# Redesigning a small helical binder, edit by edit

Our target is a bacterial carboxymuconolactone decarboxylase family protein.

Target sequence: MAADHCPGRAEAGIAWQARVTNKVGEGRMTSESHKKGTEMRAALMGASLQSMDQTAASGEGMERFSDYTRGTLFGNLWYREGLDLKTRTLICVITDTAMGVDDELVIHLEMALRQGWTQTELIEAILHAGAYVGIPRARKAAIIADRTFKNFKG

Starting binder: SKADEAMMEKLKKAIFDLNARKAYRRLNAKITKLHSKKAKRERREADKKDDKAIRVLQRQLNRLKRRQQ

Co-folded model of the target and the binder:
Amino acid sequence: MAADHCPGRAEAGIAWQARVTNKVGEGRMTSESHKKGTEMRAALMGASLQSMDQTAASGEGMERFSDYTRGTLFGNLWYREGLDLKTRTLICVITDTAMGVDDELVIHLEMALRQGWTQTELIEAILHAGAYVGIPRARKAAIIADRTFKNFKG
Amino acid sequence: SKADEAMMEKLKKAIFDLNARKAYRRLNAKITKLHSKKAKRERREADKKDDKAIRVLQRQLNRLKRRQQ
């Protein structure tokens, strides 16, 4: 049998919420959150994880970013009930489209493809987001998506 | 040889991806509480298919490792 049965007051929403979450079970959550985050990162990213980890080891900035997000993002946020992993991934694609963050969009589109999102569904999501955030953002995202689809399928 | 090493890396990545798919199914089921008999059966069938593929790839990888003597 296996079992798995584990800051100043910034008023900015994300930073404050992260500190409040970490305070509850802080010592145990950090260790358990990192273990959970390692598993979640692997499940979401598959073989792409190795090249991403090489980039993360390239300097102090990425090392700290990766360590922080492993515990707080992948080991905590992604485990919350109420939305499945497929839906959470689509939110990332839409957010990247809206913000114009190319490298993140590639990562999240690859994750979405692994999860069974079709190319058509992802393009429709990008177009839908573009109706509300602007056509230039949708065009940019669609170009990136086409390139990502070609590279992902080989 | 370099060709053997390149093939070994491809096999390692493919095995990692199959295990990632198994982990994804387990985590998503836990988070969404999909535990019906049907859902459990579908996950077991998917895991079984992936396990067969892993065994095939692992045998290929092991054969290449033995050739490195």

Every structure and binding outcome here is a prediction from computer modeling, with nothing measured.

## 1. Positions 17 and 24

We start by changing the binder's aspartate 17 to asparagine and tyrosine 24 to isoleucine. Predicted affinity falls sharply. In the template, our best design so far, Asp17 forms a salt bridge with the target's Arg114 and a hydrogen bond to its Ala47 backbone. Tyr24 lies against the target's Leu44, Leu85 and Gln115. We remove a charge and an aromatic ring together, and the binder can no longer be placed reliably.

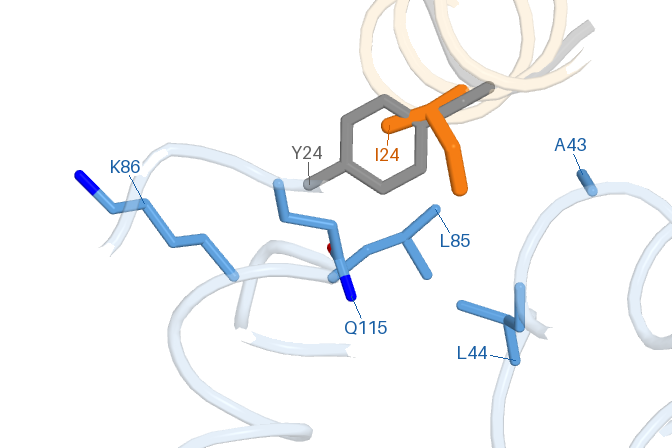
Tyrosine 24 to isoleucine near target Leu44, Leu85 and Gln115, with old side chains gray, new ones orange and target residues blue. In every panel, a dashed line is a polar contact in that particular model; some don't hold up in repeat predictions, and the text doesn't count them.

## 2. Positions 24 and 46

Now take tyrosine 24 to leucine and alanine 46 to glycine. This is expected to be a much weaker binder, with no dependable binding position. The binder's Ala46 has no lasting target contact, but glycine could loosen its second helix, so we can't simply blame the leucine.

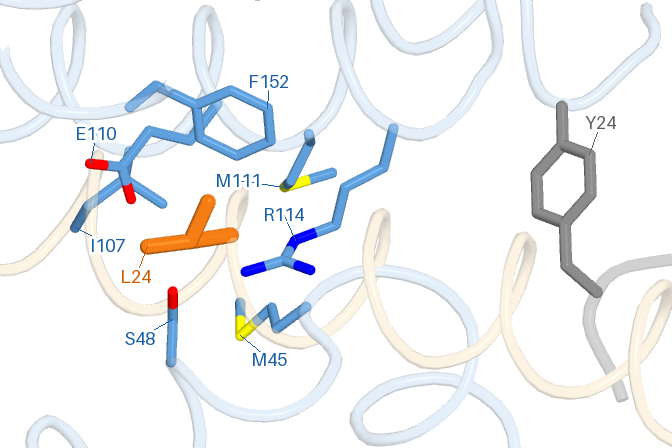
Tyrosine 24 to leucine, overlaid on the template's pose, with target Met111, Arg114 and Phe152.

## 3. Positions 13, 14 and 47

Here we change lysine 13 to alanine, alanine 14 to methionine and aspartate 47 to asparagine. The predicted loss is large, and the placement is uncertain. Only Lys13 touches the target in the template, at Ala47. Shortening it may matter, though the edits aren't separated.

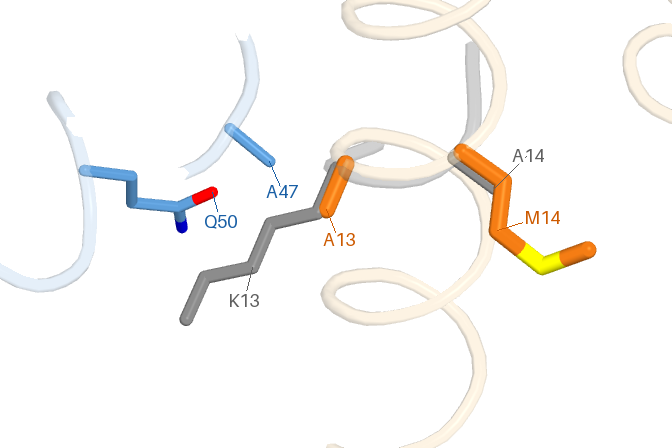
Lysine 13 to alanine and alanine 14 to methionine, with target Ala47 and Gln50.

## 4. Positions 17 and 31

What about aspartate 17 to serine with isoleucine 31 to leucine? Predicted affinity decreases steeply, and no convincing complex emerges. Serine can't make the salt bridge to the target's Arg114. Leucine branches differently from Ile31, which might spoil the fit against the target's Tyr79 and Leu85.

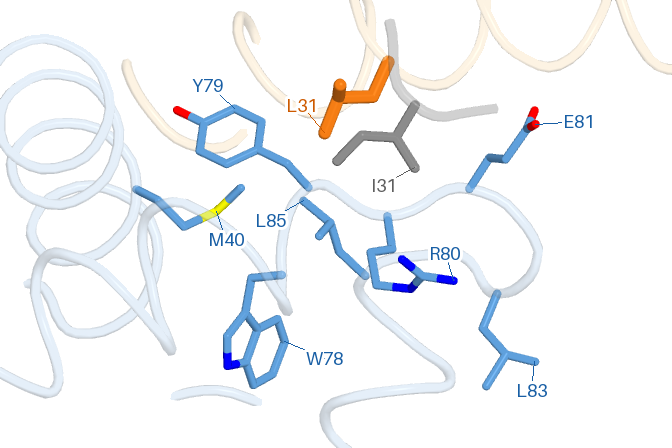
Isoleucine 31 to leucine, with target Met40, Tyr79 and Leu85.

## 5. Positions 17, 31 and 33

Next come aspartate 17 to serine, isoleucine 31 to valine and lysine 33 to leucine. The design is predicted to bind far more weakly. Its position is unresolved, but we know what it gives up: the charges that pair with the target's Arg114 and Glu81, and some hydrophobic bulk at 31.

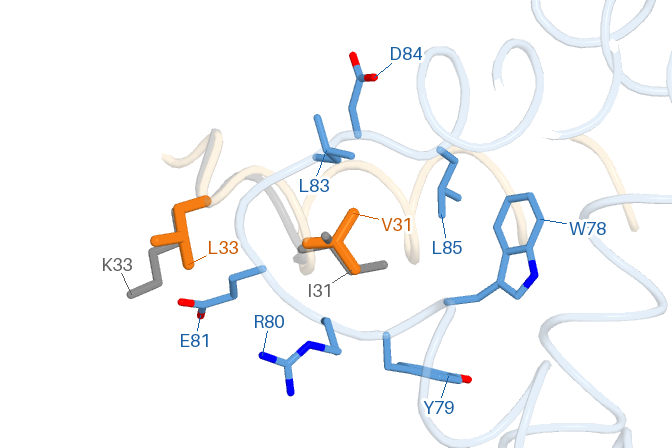
Isoleucine 31 to valine and lysine 33 to leucine, with target Tyr79, Glu81 and Leu85.

## 6. Positions 16, 24 and 57

We change phenylalanine 16 to threonine, tyrosine 24 to leucine and leucine 57 to tyrosine. Predicted affinity rises, and this becomes the template.

Phe16 touched the target's Ala42 and Gly46, whereas Thr16 meets Gly46 and Ala47. Leu24 keeps the target's Leu44 and Gln115 but trades Leu85 for Ala43, which the binder's Ala20 now reaches too. Tyr57 makes no regular contact. Perhaps smaller side chains let the helices settle closer. Notice that Leu24 also appeared in design 2, so its company matters.

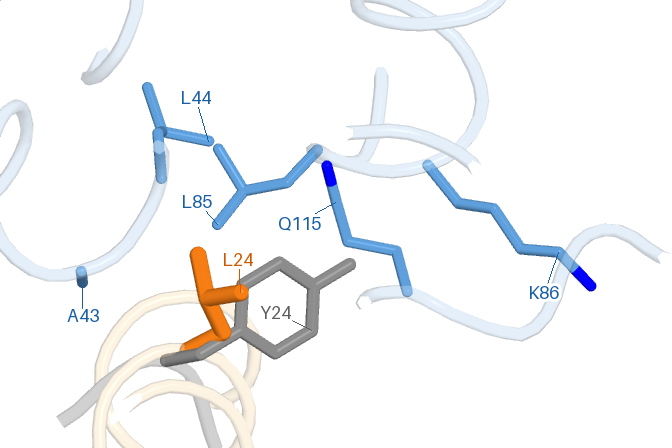
Tyrosine 24 to leucine, with target Ala43, Leu44, Leu85 and Gln115.

## 7. Positions 10, 13, 21 and 24

Now we combine lysine 10 to asparagine, lysine 13 to glutamate, arginine 21 to lysine and leucine 24 to alanine. We get a large predicted loss. Glu13 and Lys21 keep their predecessors' target partners, Ala47 and Arg114, while Asn10 lets go of the target's Gly154. Ala24 only grazes the target's Ala43 and Leu85, so leucine's lost packing is a plausible cause.

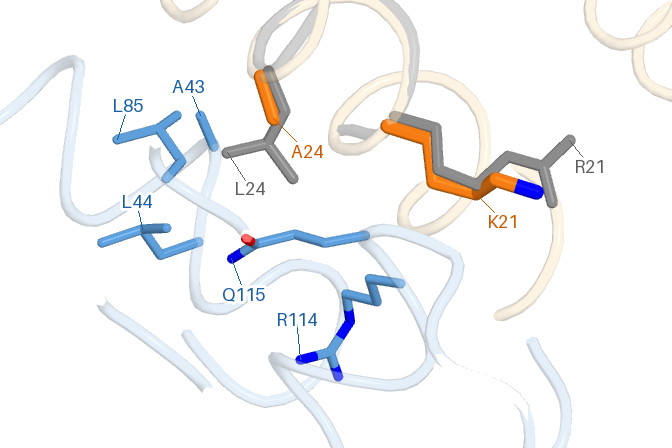
Leucine 24 to alanine and arginine 21 to lysine, with target Ala43, Leu44 and Arg114.

## 8. Positions 17, 24 and 33

Consider aspartate 17 to methionine, leucine 24 to valine and lysine 33 to phenylalanine. Predicted affinity falls a long way, and the model can't settle on a placement. Nonpolar residues can't replace the salt bridges to the target's Arg114 and Glu81, and valine may be too short to reach its Leu44.

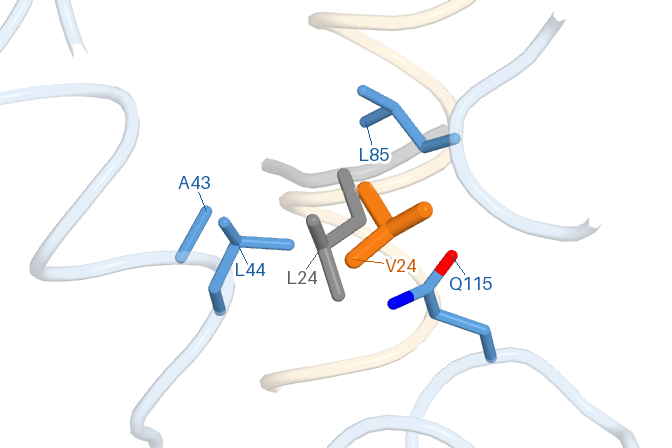
Leucine 24 to valine, with target Ala43, Leu44 and Gln115.

## 9. Positions 16 and 21

This design takes threonine 16 to serine and arginine 21 to glutamate. It is expected to be a far weaker binder, with no trustworthy arrangement. Serine drops a methyl group beside the target's Gly46 and Ala47. Arg21 rests against the target's Arg114, so glutamate might look attractive there; the template's contacts don't explain a loss this large.

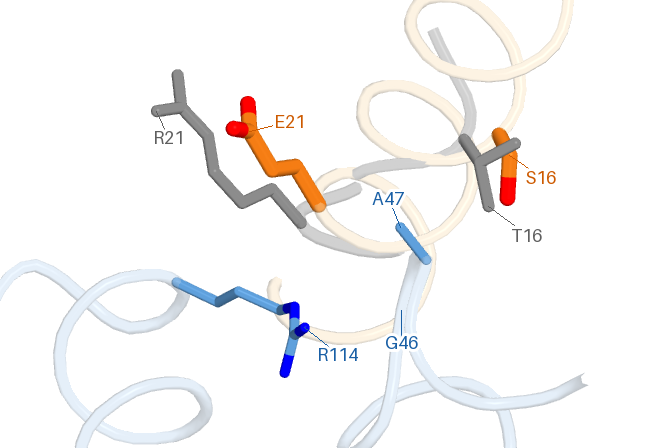
Threonine 16 to serine and arginine 21 to glutamate, with target Gly46, Ala47 and Arg114.

## 10. Positions 10, 31 and 33

Next are lysine 10 to glutamine, isoleucine 31 to leucine and lysine 33 to arginine. Predicted affinity decreases greatly, leaving the binding position in doubt. Arginine keeps the charge facing the target's Glu81. Leu31 recurs from design 4, hinting that shape matters against the target's Tyr79 and Leu85, though it is never tested alone.

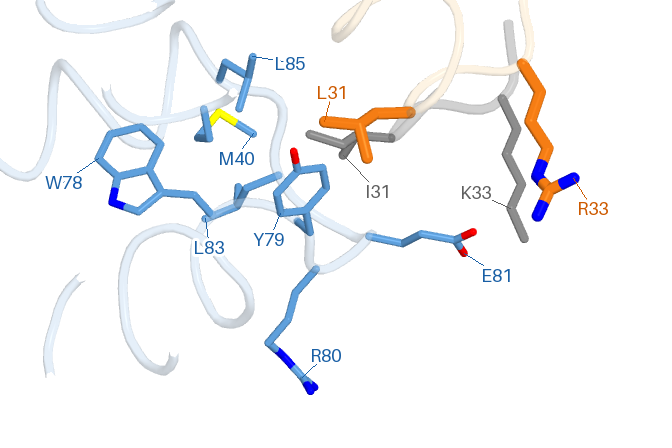
Isoleucine 31 to leucine and lysine 33 to arginine, with target Tyr79, Glu81 and Leu85.

## 11. Positions 10, 16 and 27

We try lysine 10 to glutamine, threonine 16 to tyrosine and leucine 27 to tyrosine. The design is predicted to bind more weakly. Gln10 only brushes the target's Gly154, and Tyr16 keeps threonine's partners. Tyr27 adds the target's Ala43 to Leu27's Met40 and Tyr79. The rings may be too bulky, but the contacts alone don't tell us.

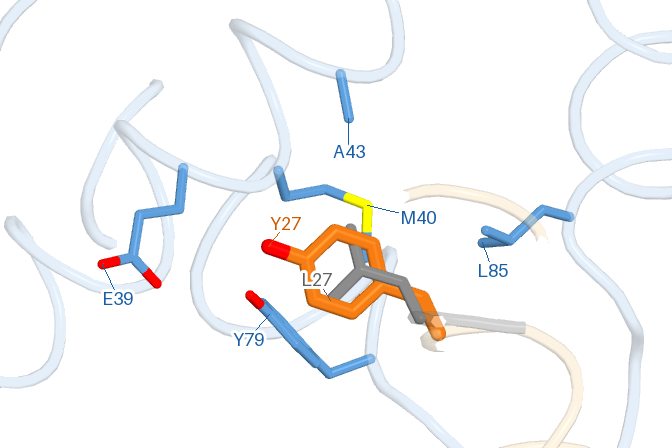
Leucine 27 to tyrosine, with target Met40, Ala43 and Tyr79.

## 12. Positions 10, 18, 23 and 48

Here we change lysine 10 to aspartate, leucine 18 to alanine, alanine 23 to valine and lysine 48 to arginine. The result is a predicted gain, and we carry all four forward.

Where Lys10 touched the target's Gly154, Asp10 forms a salt bridge with its Lys153. Val23 rests against the target's Ala43, which alanine hardly reached, and the binder's Asp17 picks up Gly154. Positions 18 and 48 stay off the interface. Charge pairing and fuller packing could both contribute.

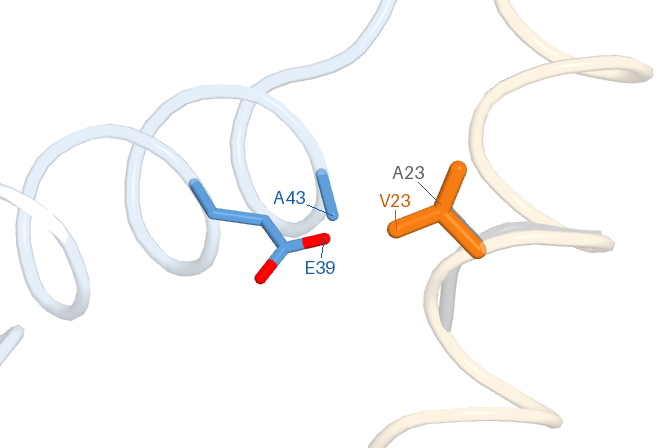
Alanine 23 to valine, with target Glu39 and Ala43.

## 13. Positions 9, 16 and 17

Now take glutamate 9 to lysine, threonine 16 to isoleucine and aspartate 17 to asparagine. Predicted affinity is essentially unchanged, so the template stays. Lys9 has no stable contact, and Ile16 keeps the target's Gly46 and Ala47. Asn17 loses the salt bridge but hydrogen-bonds to the target's Arg114 and the backbone of Ala47, Lys153 and Gly154. Those bonds may compensate, so the charge seems dispensable in this setting.

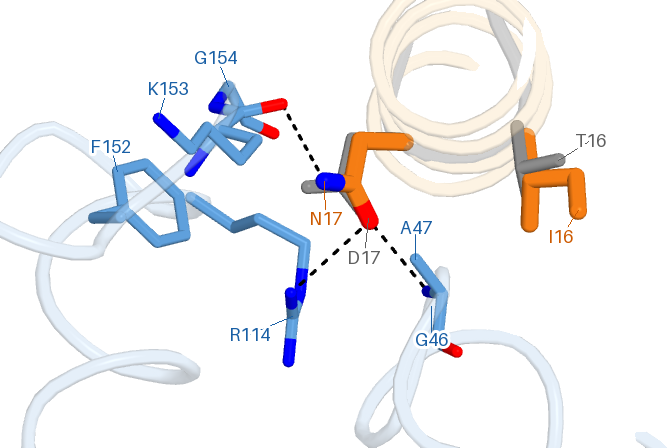
Aspartate 17 to asparagine and threonine 16 to isoleucine, with target Ala47, Arg114, Lys153 and Gly154.

## 14. Positions 14 and 34

We pair alanine 14 to methionine with leucine 34 to alanine. Predicted affinity increases, giving us a new template. Ala14 scarcely reached the target's Lys153; the longer methionine lies against it, and the binder's Lys13 joins in. Loop position 34 has no consistent contact either way. Methionine is the likelier contributor, although design 3 shows it guarantees nothing.

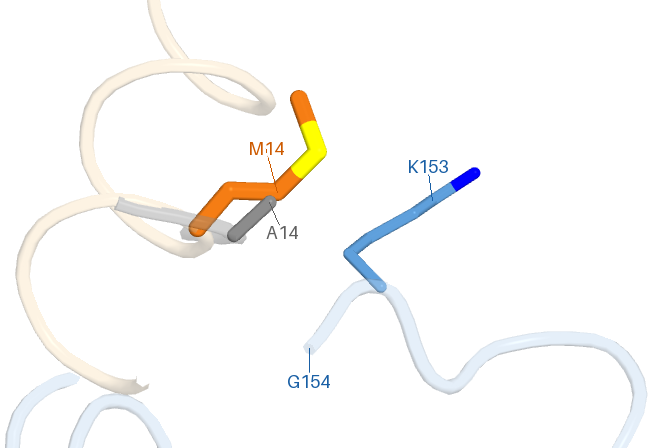
Alanine 14 to methionine, with target Lys153 and Gly154.

## 15. Positions 23 and 31

What about valine 23 to histidine and isoleucine 31 to histidine? Predicted affinity falls heavily. Yet His23 keeps the target's Glu39 and Ala43 and adds a hydrogen bond to Glu39, while His31 adds the target's Arg80 and Asp84 to Tyr79 and Leu85. Burying polar rings against hydrophobic groups may cost more than the extra contacts repay.

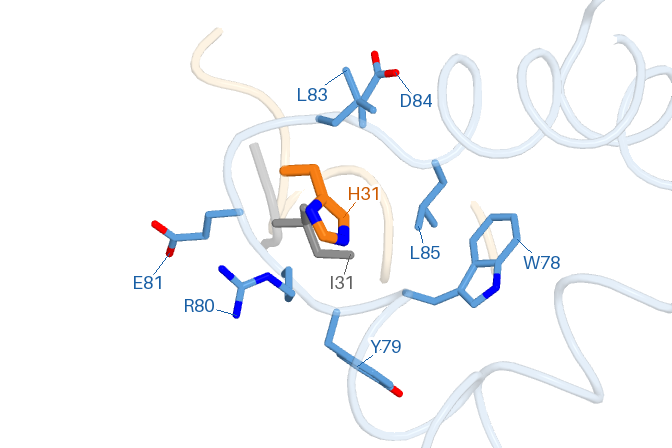
Isoleucine 31 to histidine, with target Tyr79, Arg80, Asp84 and Leu85.

## 16. Positions 9, 21, 26 and 33

We change glutamate 9 to asparagine, arginine 21 to alanine, arginine 26 to lysine and lysine 33 to phenylalanine. This is expected to be a much weaker binder. On the target side, light touches at Gln50 and Glu39 vanish, Ala21 hardly reaches Arg114, and Phe33 meets Glu81 without a salt bridge. The binder's Lys13, Asp17 and Val23 also lose contacts, suggesting a widespread loosening.

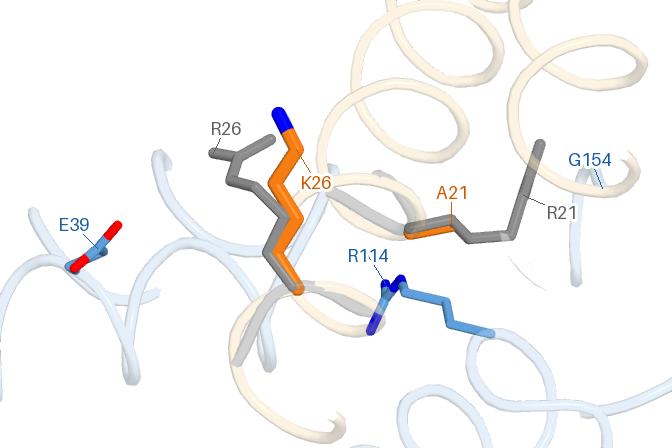
Arginine 21 to alanine and arginine 26 to lysine, with target Glu39, Arg114 and Gly154.

## What the predictions favor

Design 14 is our best, combining the edits of designs 6, 12 and 14. Its interface is confidently modeled, and it is predicted to bind far more tightly than the start.

Final binder: SKADEAMMEDLKKMITDANARKVLRRLNAKITKAHSKKAKRERREADRKDDKAIRVYQRQLNRLKRRQQ

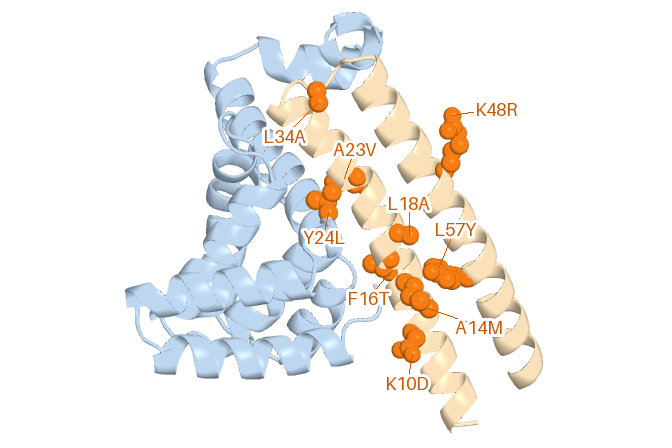
The final complex, target pale blue and binder pale orange, with side chains changed from the start as orange spheres.

The binder's first helix carries most of the interface. Along the target's Ala43 to Ala47, the predictions favor modest side chains: Thr16 or perhaps isoleucine, Ala20, Val23 and Leu24. Further along, they favor hydrophobic Leu27 against the target's Met40 and Ile31 against its Tyr79 and Leu85, with the unedited Asn28 hydrogen-bonding to that leucine's backbone.

Around this core, they favor Asp10 and Met14 at the target's Lys153, Asp17 or possibly asparagine alongside Arg21 at its Arg114, and Lys33 opposite its Glu81.

Because edits always came in groups, the cautions are inferences: avoid shrinking Leu24, replacing Ile31 or Arg21, putting nonpolar residues at 17 or 33, or adding rings just to make more contacts.